Side-chain substitutions in a minibinder against ClpS

The target is ClpS from Clostridium acetobutylicum, an adapter protein of the ATP-dependent Clp protease. Its site is a mostly helical surface that includes a short loop.

Target sequence: MSLKTSFDENIKQKHKIEKPKMYKVILHNDDYTTMEFVIEILINVFNKVPANAVKITFDVHKNGIGIAGVYPYDIAATKINEVKKLAYKNGYPLKLTMGEV

Starting binder, 78 residues: IDLNLVIIFIINTDDDHIVIAEMNPRKRTHTVSIVEKKSGKILFRQKFDISGMDLEDSVEKIKSMDEDPEIFTVPAEN

Predicted complex (target, then binder):
Amino acid sequence: MSLKTSFDENIKQKHKIEKPKMYKVILHNDDYTTMEFVIEILINVFNKVPANAVKITFDVHKNGIGIAGVYPYDIAATKINEVKKLAYKNGYPLKLTMGEV
Amino acid sequence: IDLNLVIIFIINTDDDHIVIAEMNPRKRTHTVSIVEKKSGKILFRQKFDISGMDLEDSVEKIKSMDEDPEIFTVPAEN
Repeated sequence: MSLKTSFDENIKQKHKIEKPKMYKVILHNDDYTTMEFVIEILINVFNKVPANAVKITFDVHKNGIGIAGVYPYDIAATKINEVKKLAYKNGYPLKLTMGEV
Repeated sequence: IDLNLVIIFIINTDDDHIVIAEMNPRKRTHTVSIVEKKSGKILFRQKFDISGMDLEDSVEKIKSMDEDPEIFTVPAEN
């Protein structure tokens, strides 16, 4: 027990683990995409609890943009593509972008 | 989490609106409302089934939406 704990601490000290660059996924308001659709993707694609999904959706409506989440590049891009497919299937012009944080 | 209590969160999102989140642990339901402060009008309301979610984690995530959320409980209905 004690030896294993000391080993783990030594590994962390010897290896400088560099954090990956993080990207915010930005939802943009439009006049056609329903609030219910935005809430649903925030829950199902971005893993938001319903209260937070509703709040973010309202931010998009009020402020023109809202942050759906923060992820490494490949994950952010994958999630954007997932939402693009869902929006297209439903006929919504929902726009998503990403920006480095 | 006490199954005999409904948890109410009041979250300030901006100067004109509040989010009211209602969590019923017994029913595993979560009702979310957007309320206009000046009028008291409910602009949006939806009930969600949270049976597949961790309740303690959900409570902590809701609490983190505001620096100082108002949180209180009411008795659950029979």

The site spans target Met35 to Lys62 and mixes nonpolar, polar and charged side chains. The binder faces it with four strands, a loop and a helix. All structures and outcomes here are computed predictions, and none comes from an experiment. Each trial modifies the best design so far, called the reference, and is compared with it.

Trial 1, p.Met65Leu, leaves predicted affinity about the same. On the binder helix, methionine touches target Ala51, Asn52 and Lys55, while the shorter leucine reaches only Asn52. New contacts elsewhere, including a hydrogen bond from binder His17 to target Lys62, may compensate. The start remains the reference.

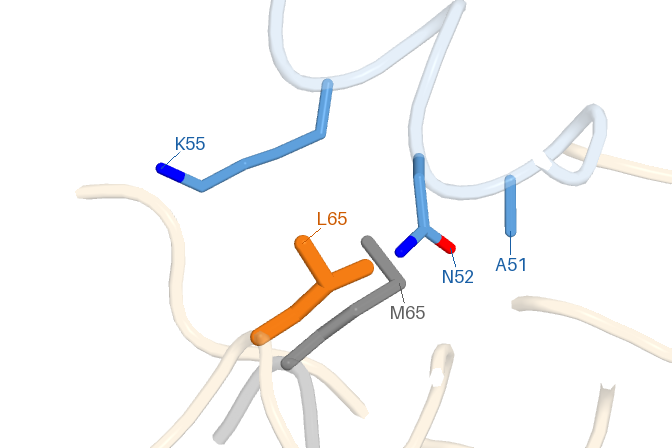
Substitution p.Met65Leu beside target Ala51, Asn52 and Lys55, with the old side chain gray, the new one orange and the target's residues blue. In every panel, a dashed line is a polar contact in that particular model; the text follows the consensus of the predictions, so the two can differ.

Trial 2 combines p.Ile34Leu, p.Phe44Arg and p.Met65Phe, and the modelled interface deteriorates sharply. In the reference strands, Ile34 covers target Val54 and Phe58, and Phe44 covers target Ile39 and Val54. Charged arginine plausibly suits this nonpolar patch poorly, but the variant cannot be placed reliably and no substitution is isolated. All three are dropped.

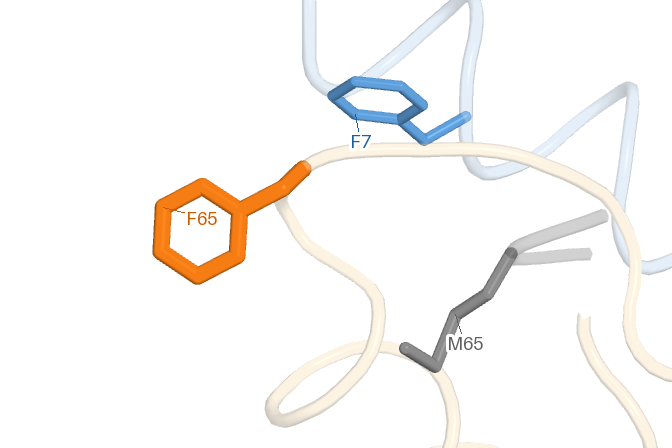
Substitution p.Met65Phe with target Phe7, the old binder superimposed on the new pose.

Trial 3, p.Thr13Asp with p.Phe48Ile, is predicted to weaken binding greatly. Originally, binder Thr13 touches target Lys55, and Phe48 on the fourth strand spans target Ile39, Ile43, Pro50 and Val54. Losing that broad ring may be costly, though the variant's placement is too uncertain to interpret. The reference stands.

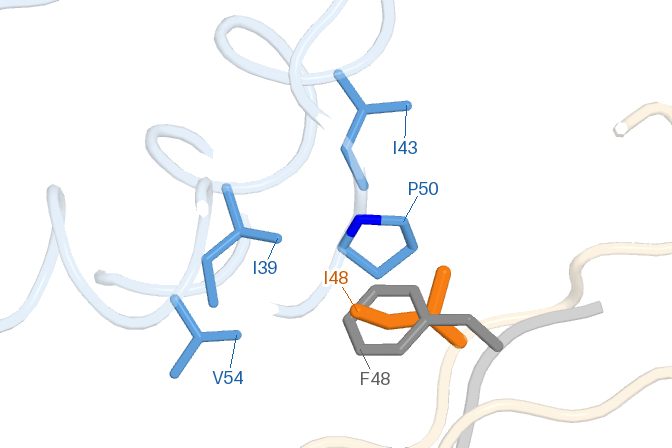
Substitution p.Phe48Ile with target Ile39, Ile43, Pro50 and Val54.

Trial 4 introduces p.His30Glu, p.Ser64Glu and p.Met65Leu, and predicted affinity rises. On the third strand, Glu30 keeps histidine's contact with target Pro50 and adds a hydrogen bond to the Ala51 backbone. Binder Glu64 makes no lasting contact, and Leu65 has methionine's former partners. Since leucine alone was neutral, the new bond is a plausible but unproven cause. This variant becomes the reference.

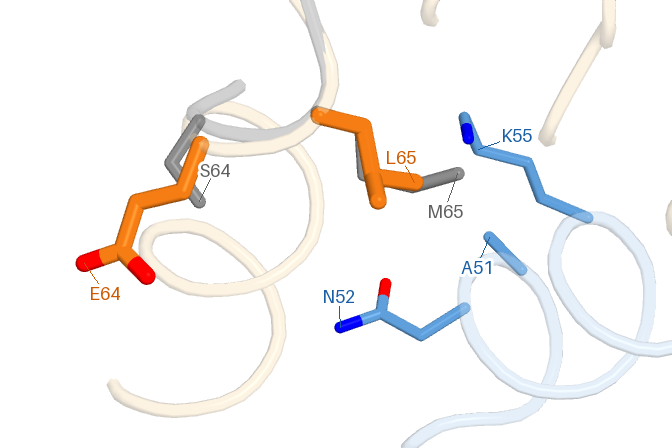
Substitutions p.Met65Leu and p.Ser64Glu with target Ala51, Asn52 and Lys55.

Trial 5, p.Glu30Asn with p.Leu65Gln, is computed to be roughly neutral. Binder Asn30 preserves the bond to target Ala51, which suggests that this bond needs no charge. Binder Gln65 leaves target Ala51 and Lys55, hydrogen-bonds to Asn52 and touches Ile56, while binder Asp14 loses its salt bridge to target Lys62. Neither substitution is kept.

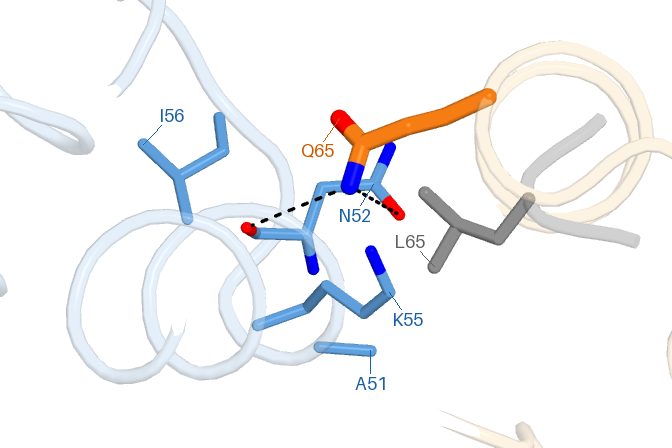
Substitution p.Leu65Gln with target Ala51, Asn52, Lys55 and Ile56.

Trial 6, p.Glu30Phe with p.Leu65Gln, underperforms severely in silico. The ring lies against target Val49, Pro50 and Ala51 but cannot accept the backbone hydrogen bond, and binder Gln65 now bonds to target Lys48. Only position 30 differs from trial 5, implicating phenylalanine, perhaps through its rigid bulk. The reference is unchanged.

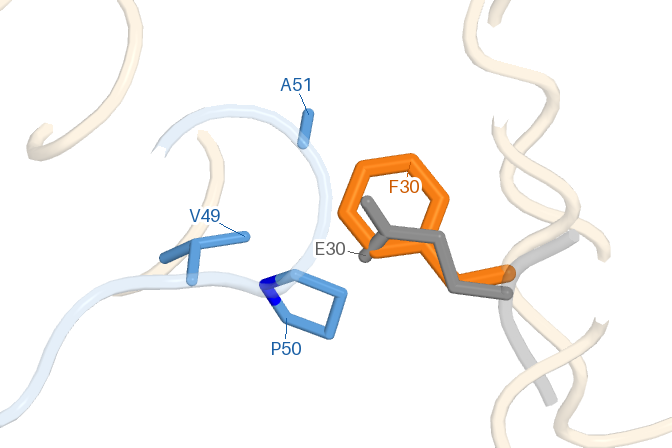
Substitution p.Glu30Phe with target Val49, Pro50 and Ala51.

Trial 7, p.Ile50Val with p.Ser58Val, makes little difference to predicted binding. Either loop residue at position 50 rests on target Pro50, and either helix residue at 58 only grazes target Val49. The pair is not carried forward.

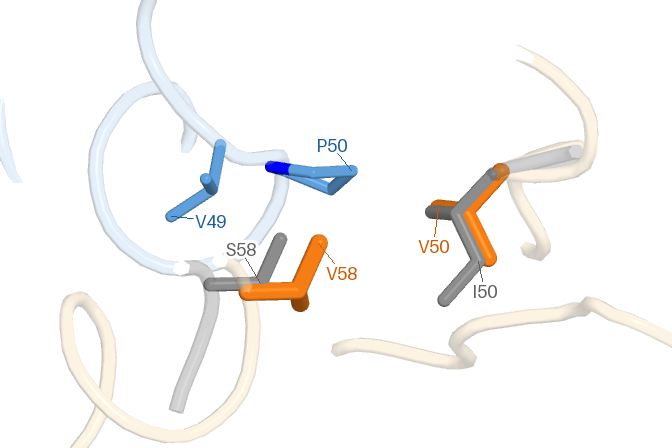
Substitutions p.Ile50Val and p.Ser58Val with target Val49 and Pro50.

In trial 8, p.Glu30Val, predicted affinity probably falls. Valine still meets target Pro50 but gives up the bond to Ala51 with no extra packing in return, which could explain a decline. Binder Glu30 stays.

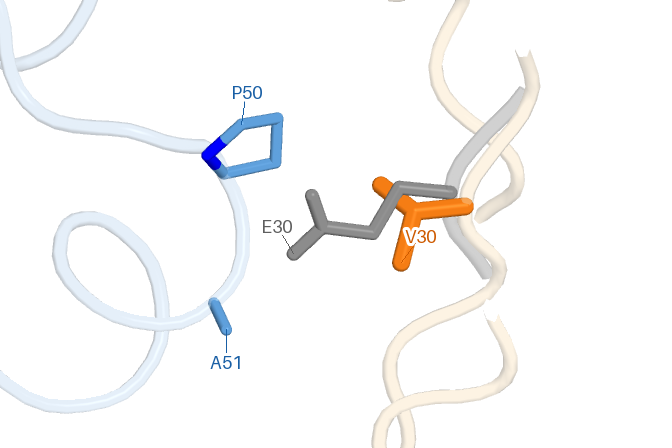
Substitution p.Glu30Val with target Pro50 and Ala51.

Trial 9, combining p.Ala21Trp, p.Ile34Leu and p.Phe48Val, is computed to be highly unfavorable. Binder Trp21 reaches target Val49 and Pro50, where alanine only brushed Ala51. However, binder Leu34 loses target Val54, binder Val48 loses target Ile39 and Val54, and binder Glu30 disengages. Added bulk in one place and a hollow in another may together spoil the fit. None is retained.

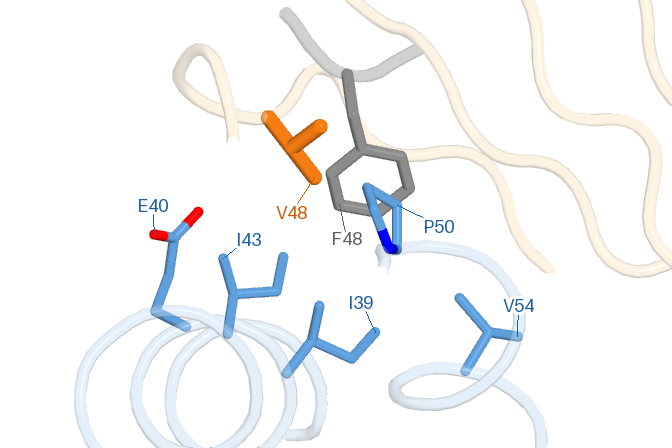
Substitution p.Phe48Val with target Ile39, Glu40, Ile43, Pro50 and Val54.

Trial 10 pairs p.Gln46Met with p.Lys61Glu, and the modelled interface improves. On the fourth strand, Met46 settles against target Glu36, which glutamine hardly reached. On the helix, Glu61 retains lysine's contact with target Val49 and adds hydrogen bonds to that residue's backbone and to Asn52. A carboxylate can accept such bonds, whereas lysine's charged amine cannot. Either substitution may contribute, and both enter the reference.

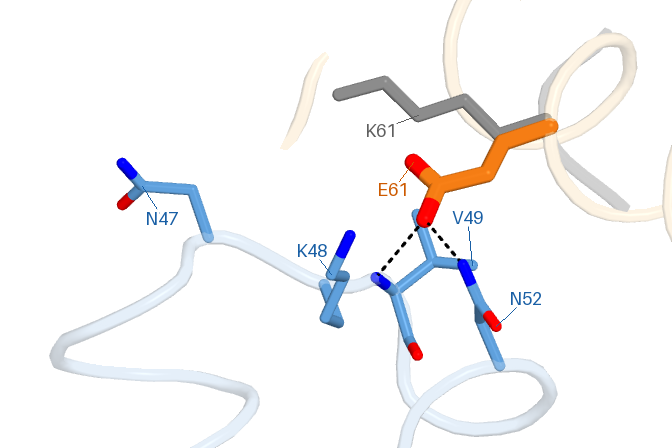
Substitution p.Lys61Glu with target Asn47, Lys48, Val49 and Asn52.

Trial 11, p.Glu30Met with p.Leu65Gln, roughly ties the reference in silico. Methionine trades the backbone bond for packing across target Val49, Pro50 and Ala51, perhaps fitting more flexibly than phenylalanine. Binder Gln65 bonds to target Asn52, while binder Glu61 loses its hydrogen bonds. Gains and losses seem to cancel, and the reference holds.

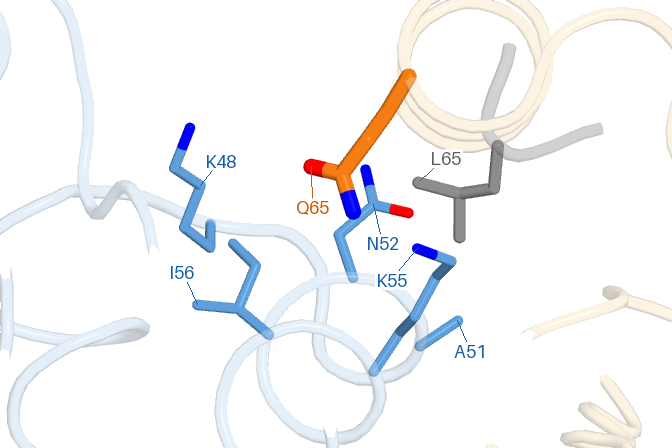
Substitution p.Leu65Gln with target Lys48, Ala51, Asn52, Lys55 and Ile56.

Trial 12 makes p.Asp14Trp, p.Ala21Val and p.Glu61Asp, and predicted affinity falls slightly. Binder Trp14 exchanges a salt bridge for packing against target Lys55, Phe58 and Lys62 and a bond to Asp59, while binder Val21 gains firmer contact with target Ala51. The shorter Asp61 still bonds to target Asn52 but no longer to the Val49 backbone, possibly offsetting those gains. The variant is set aside.

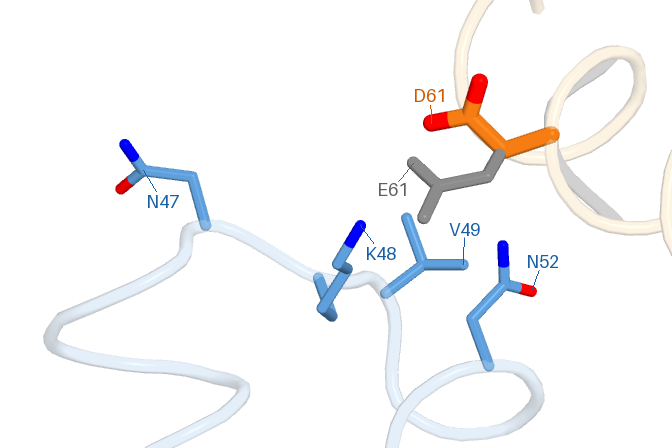
Substitution p.Glu61Asp with target Asn47, Lys48, Val49 and Asn52.

Trial 13, with p.Thr13Lys, p.Asp14Ile and p.Ile50Trp, is predicted to weaken binding drastically. Binder Lys13 finds no stable partner, and Ile14 touches target Lys55 instead of bridging to Lys62. Binder Trp50 extends from target Pro50 onto Val49, while the bonds from binder Glu30 and Glu61 to target Ala51 and Asn52 disappear. Crowding and a more positive charge near target lysines are both possible causes. The reference stays.

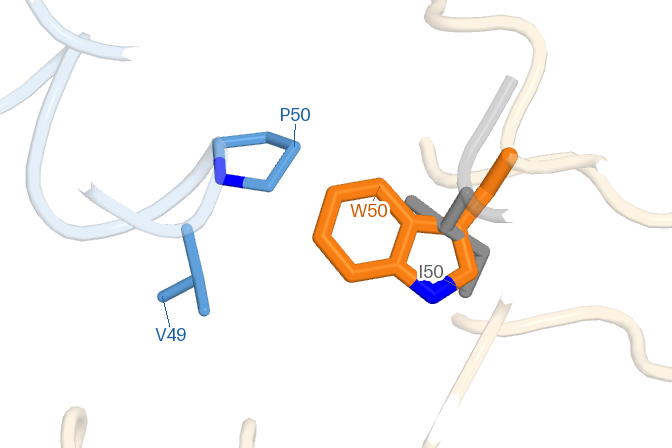
Substitution p.Ile50Trp with target Val49 and Pro50.

Trial 14, p.Val19Leu, slightly outperforms the reference in silico. Valine on the second strand only skims target Ala51, whereas leucine packs against both Ala51 and Lys55. Its extra carbon probably fills a small gap, and this variant becomes the reference.

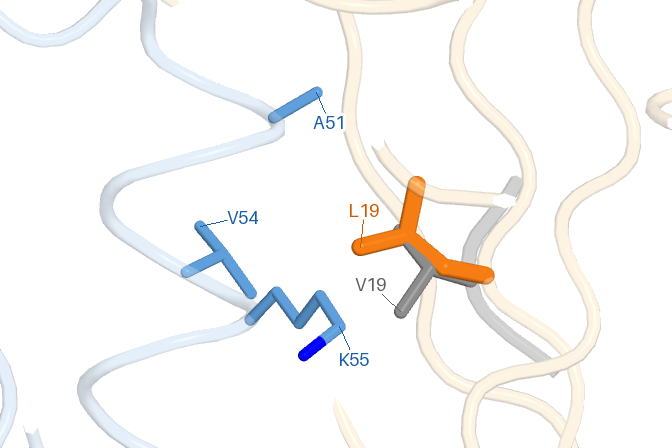
Substitution p.Val19Leu with target Ala51, Val54 and Lys55.

In trial 15, p.Phe48Leu with p.Ile50Trp, the modelled interface deteriorates. Leucine keeps target Ile39, Ile43 and Pro50 but misses Val54, and tryptophan, like isoleucine, meets only Pro50. Reduced coverage of the nonpolar patch may matter, although the two effects are not separated. Both are discarded.

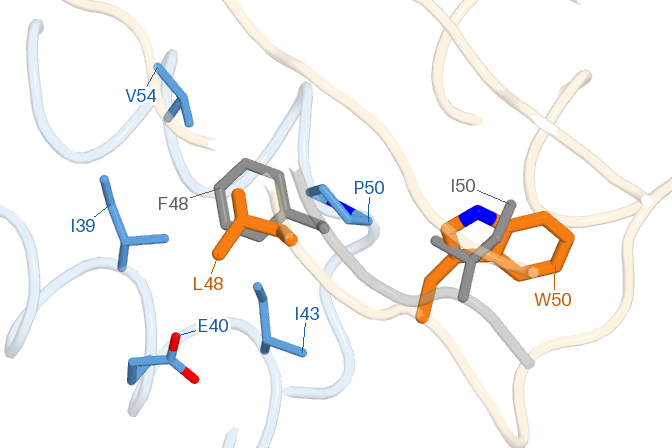
Substitutions p.Phe48Leu and p.Ile50Trp with target Ile39, Glu40, Ile43, Pro50 and Val54.

Trial 16, p.Thr13Leu with p.Ser58Val, is predicted to strengthen binding slightly. Both original side chains made only glancing contact. Now Leu13 on the first strand lies against target Lys55 and Phe58, and binder Val58 against target Val49. The added nonpolar contact plausibly helps, and both are kept.

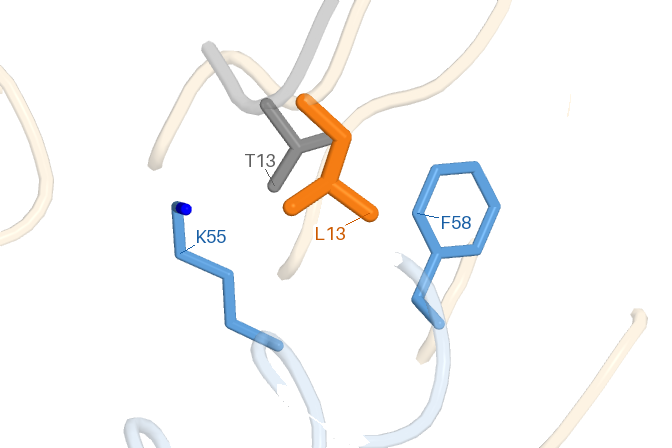
Substitution p.Thr13Leu with target Lys55 and Phe58.

In trial 17, p.Leu19Ile, predicted affinity is essentially unchanged. In this reference, leucine touches target Ala51, Val54 and Lys55. Isoleucine retains the latter two, which appears sufficient. Binder Leu19 remains.

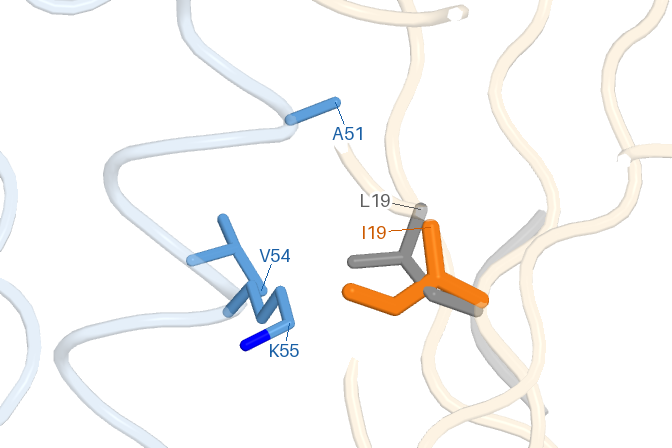
Substitution p.Leu19Ile with target Ala51, Val54 and Lys55.

The best design overall comes from trial 16 and carries p.Thr13Leu, p.Val19Leu, p.His30Glu, p.Gln46Met, p.Ser58Val, p.Lys61Glu, p.Ser64Glu and p.Met65Leu. It far outperforms the start in silico, and its interface is predicted with confidence.

Final binder: IDLNLVIIFIINLDDDHILIAEMNPRKRTETVSIVEKKSGKILFRMKFDISGMDLEDVVEEIKELDEDPEIFTVPAEN

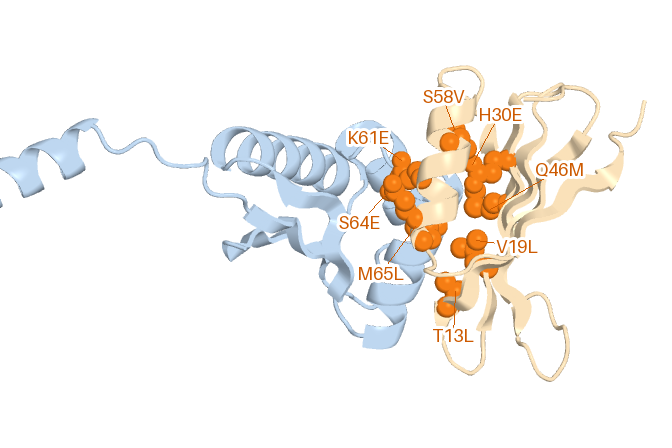
The final complex, with the target pale blue, the binder pale orange and side chains that differ from the start as orange spheres.

The predictions favor a nonpolar core, with binder Val32, Ile34, Phe44 and Phe48 covering target Ile39, Ile43, Pro50, Val54 and Phe58. Around it, they favor moderately sized nonpolar binder residues: leucine at 13, leucine or isoleucine at 19, methionine at 46, isoleucine or valine at 50, valine at 58, and leucine or methionine at 65. Hydrogen-bond acceptors complete the fit, with binder Glu61 facing the target's Val49 backbone and Asn52, and glutamate or asparagine at 30 facing its Ala51 backbone. Methionine also appears tolerated at 30.

The predictions disfavor phenylalanine, and probably valine, at binder position 30. Smaller residues at 48, arginine at 44 and tryptophan at 21 or 50 also look best avoided, although each appears only alongside other substitutions.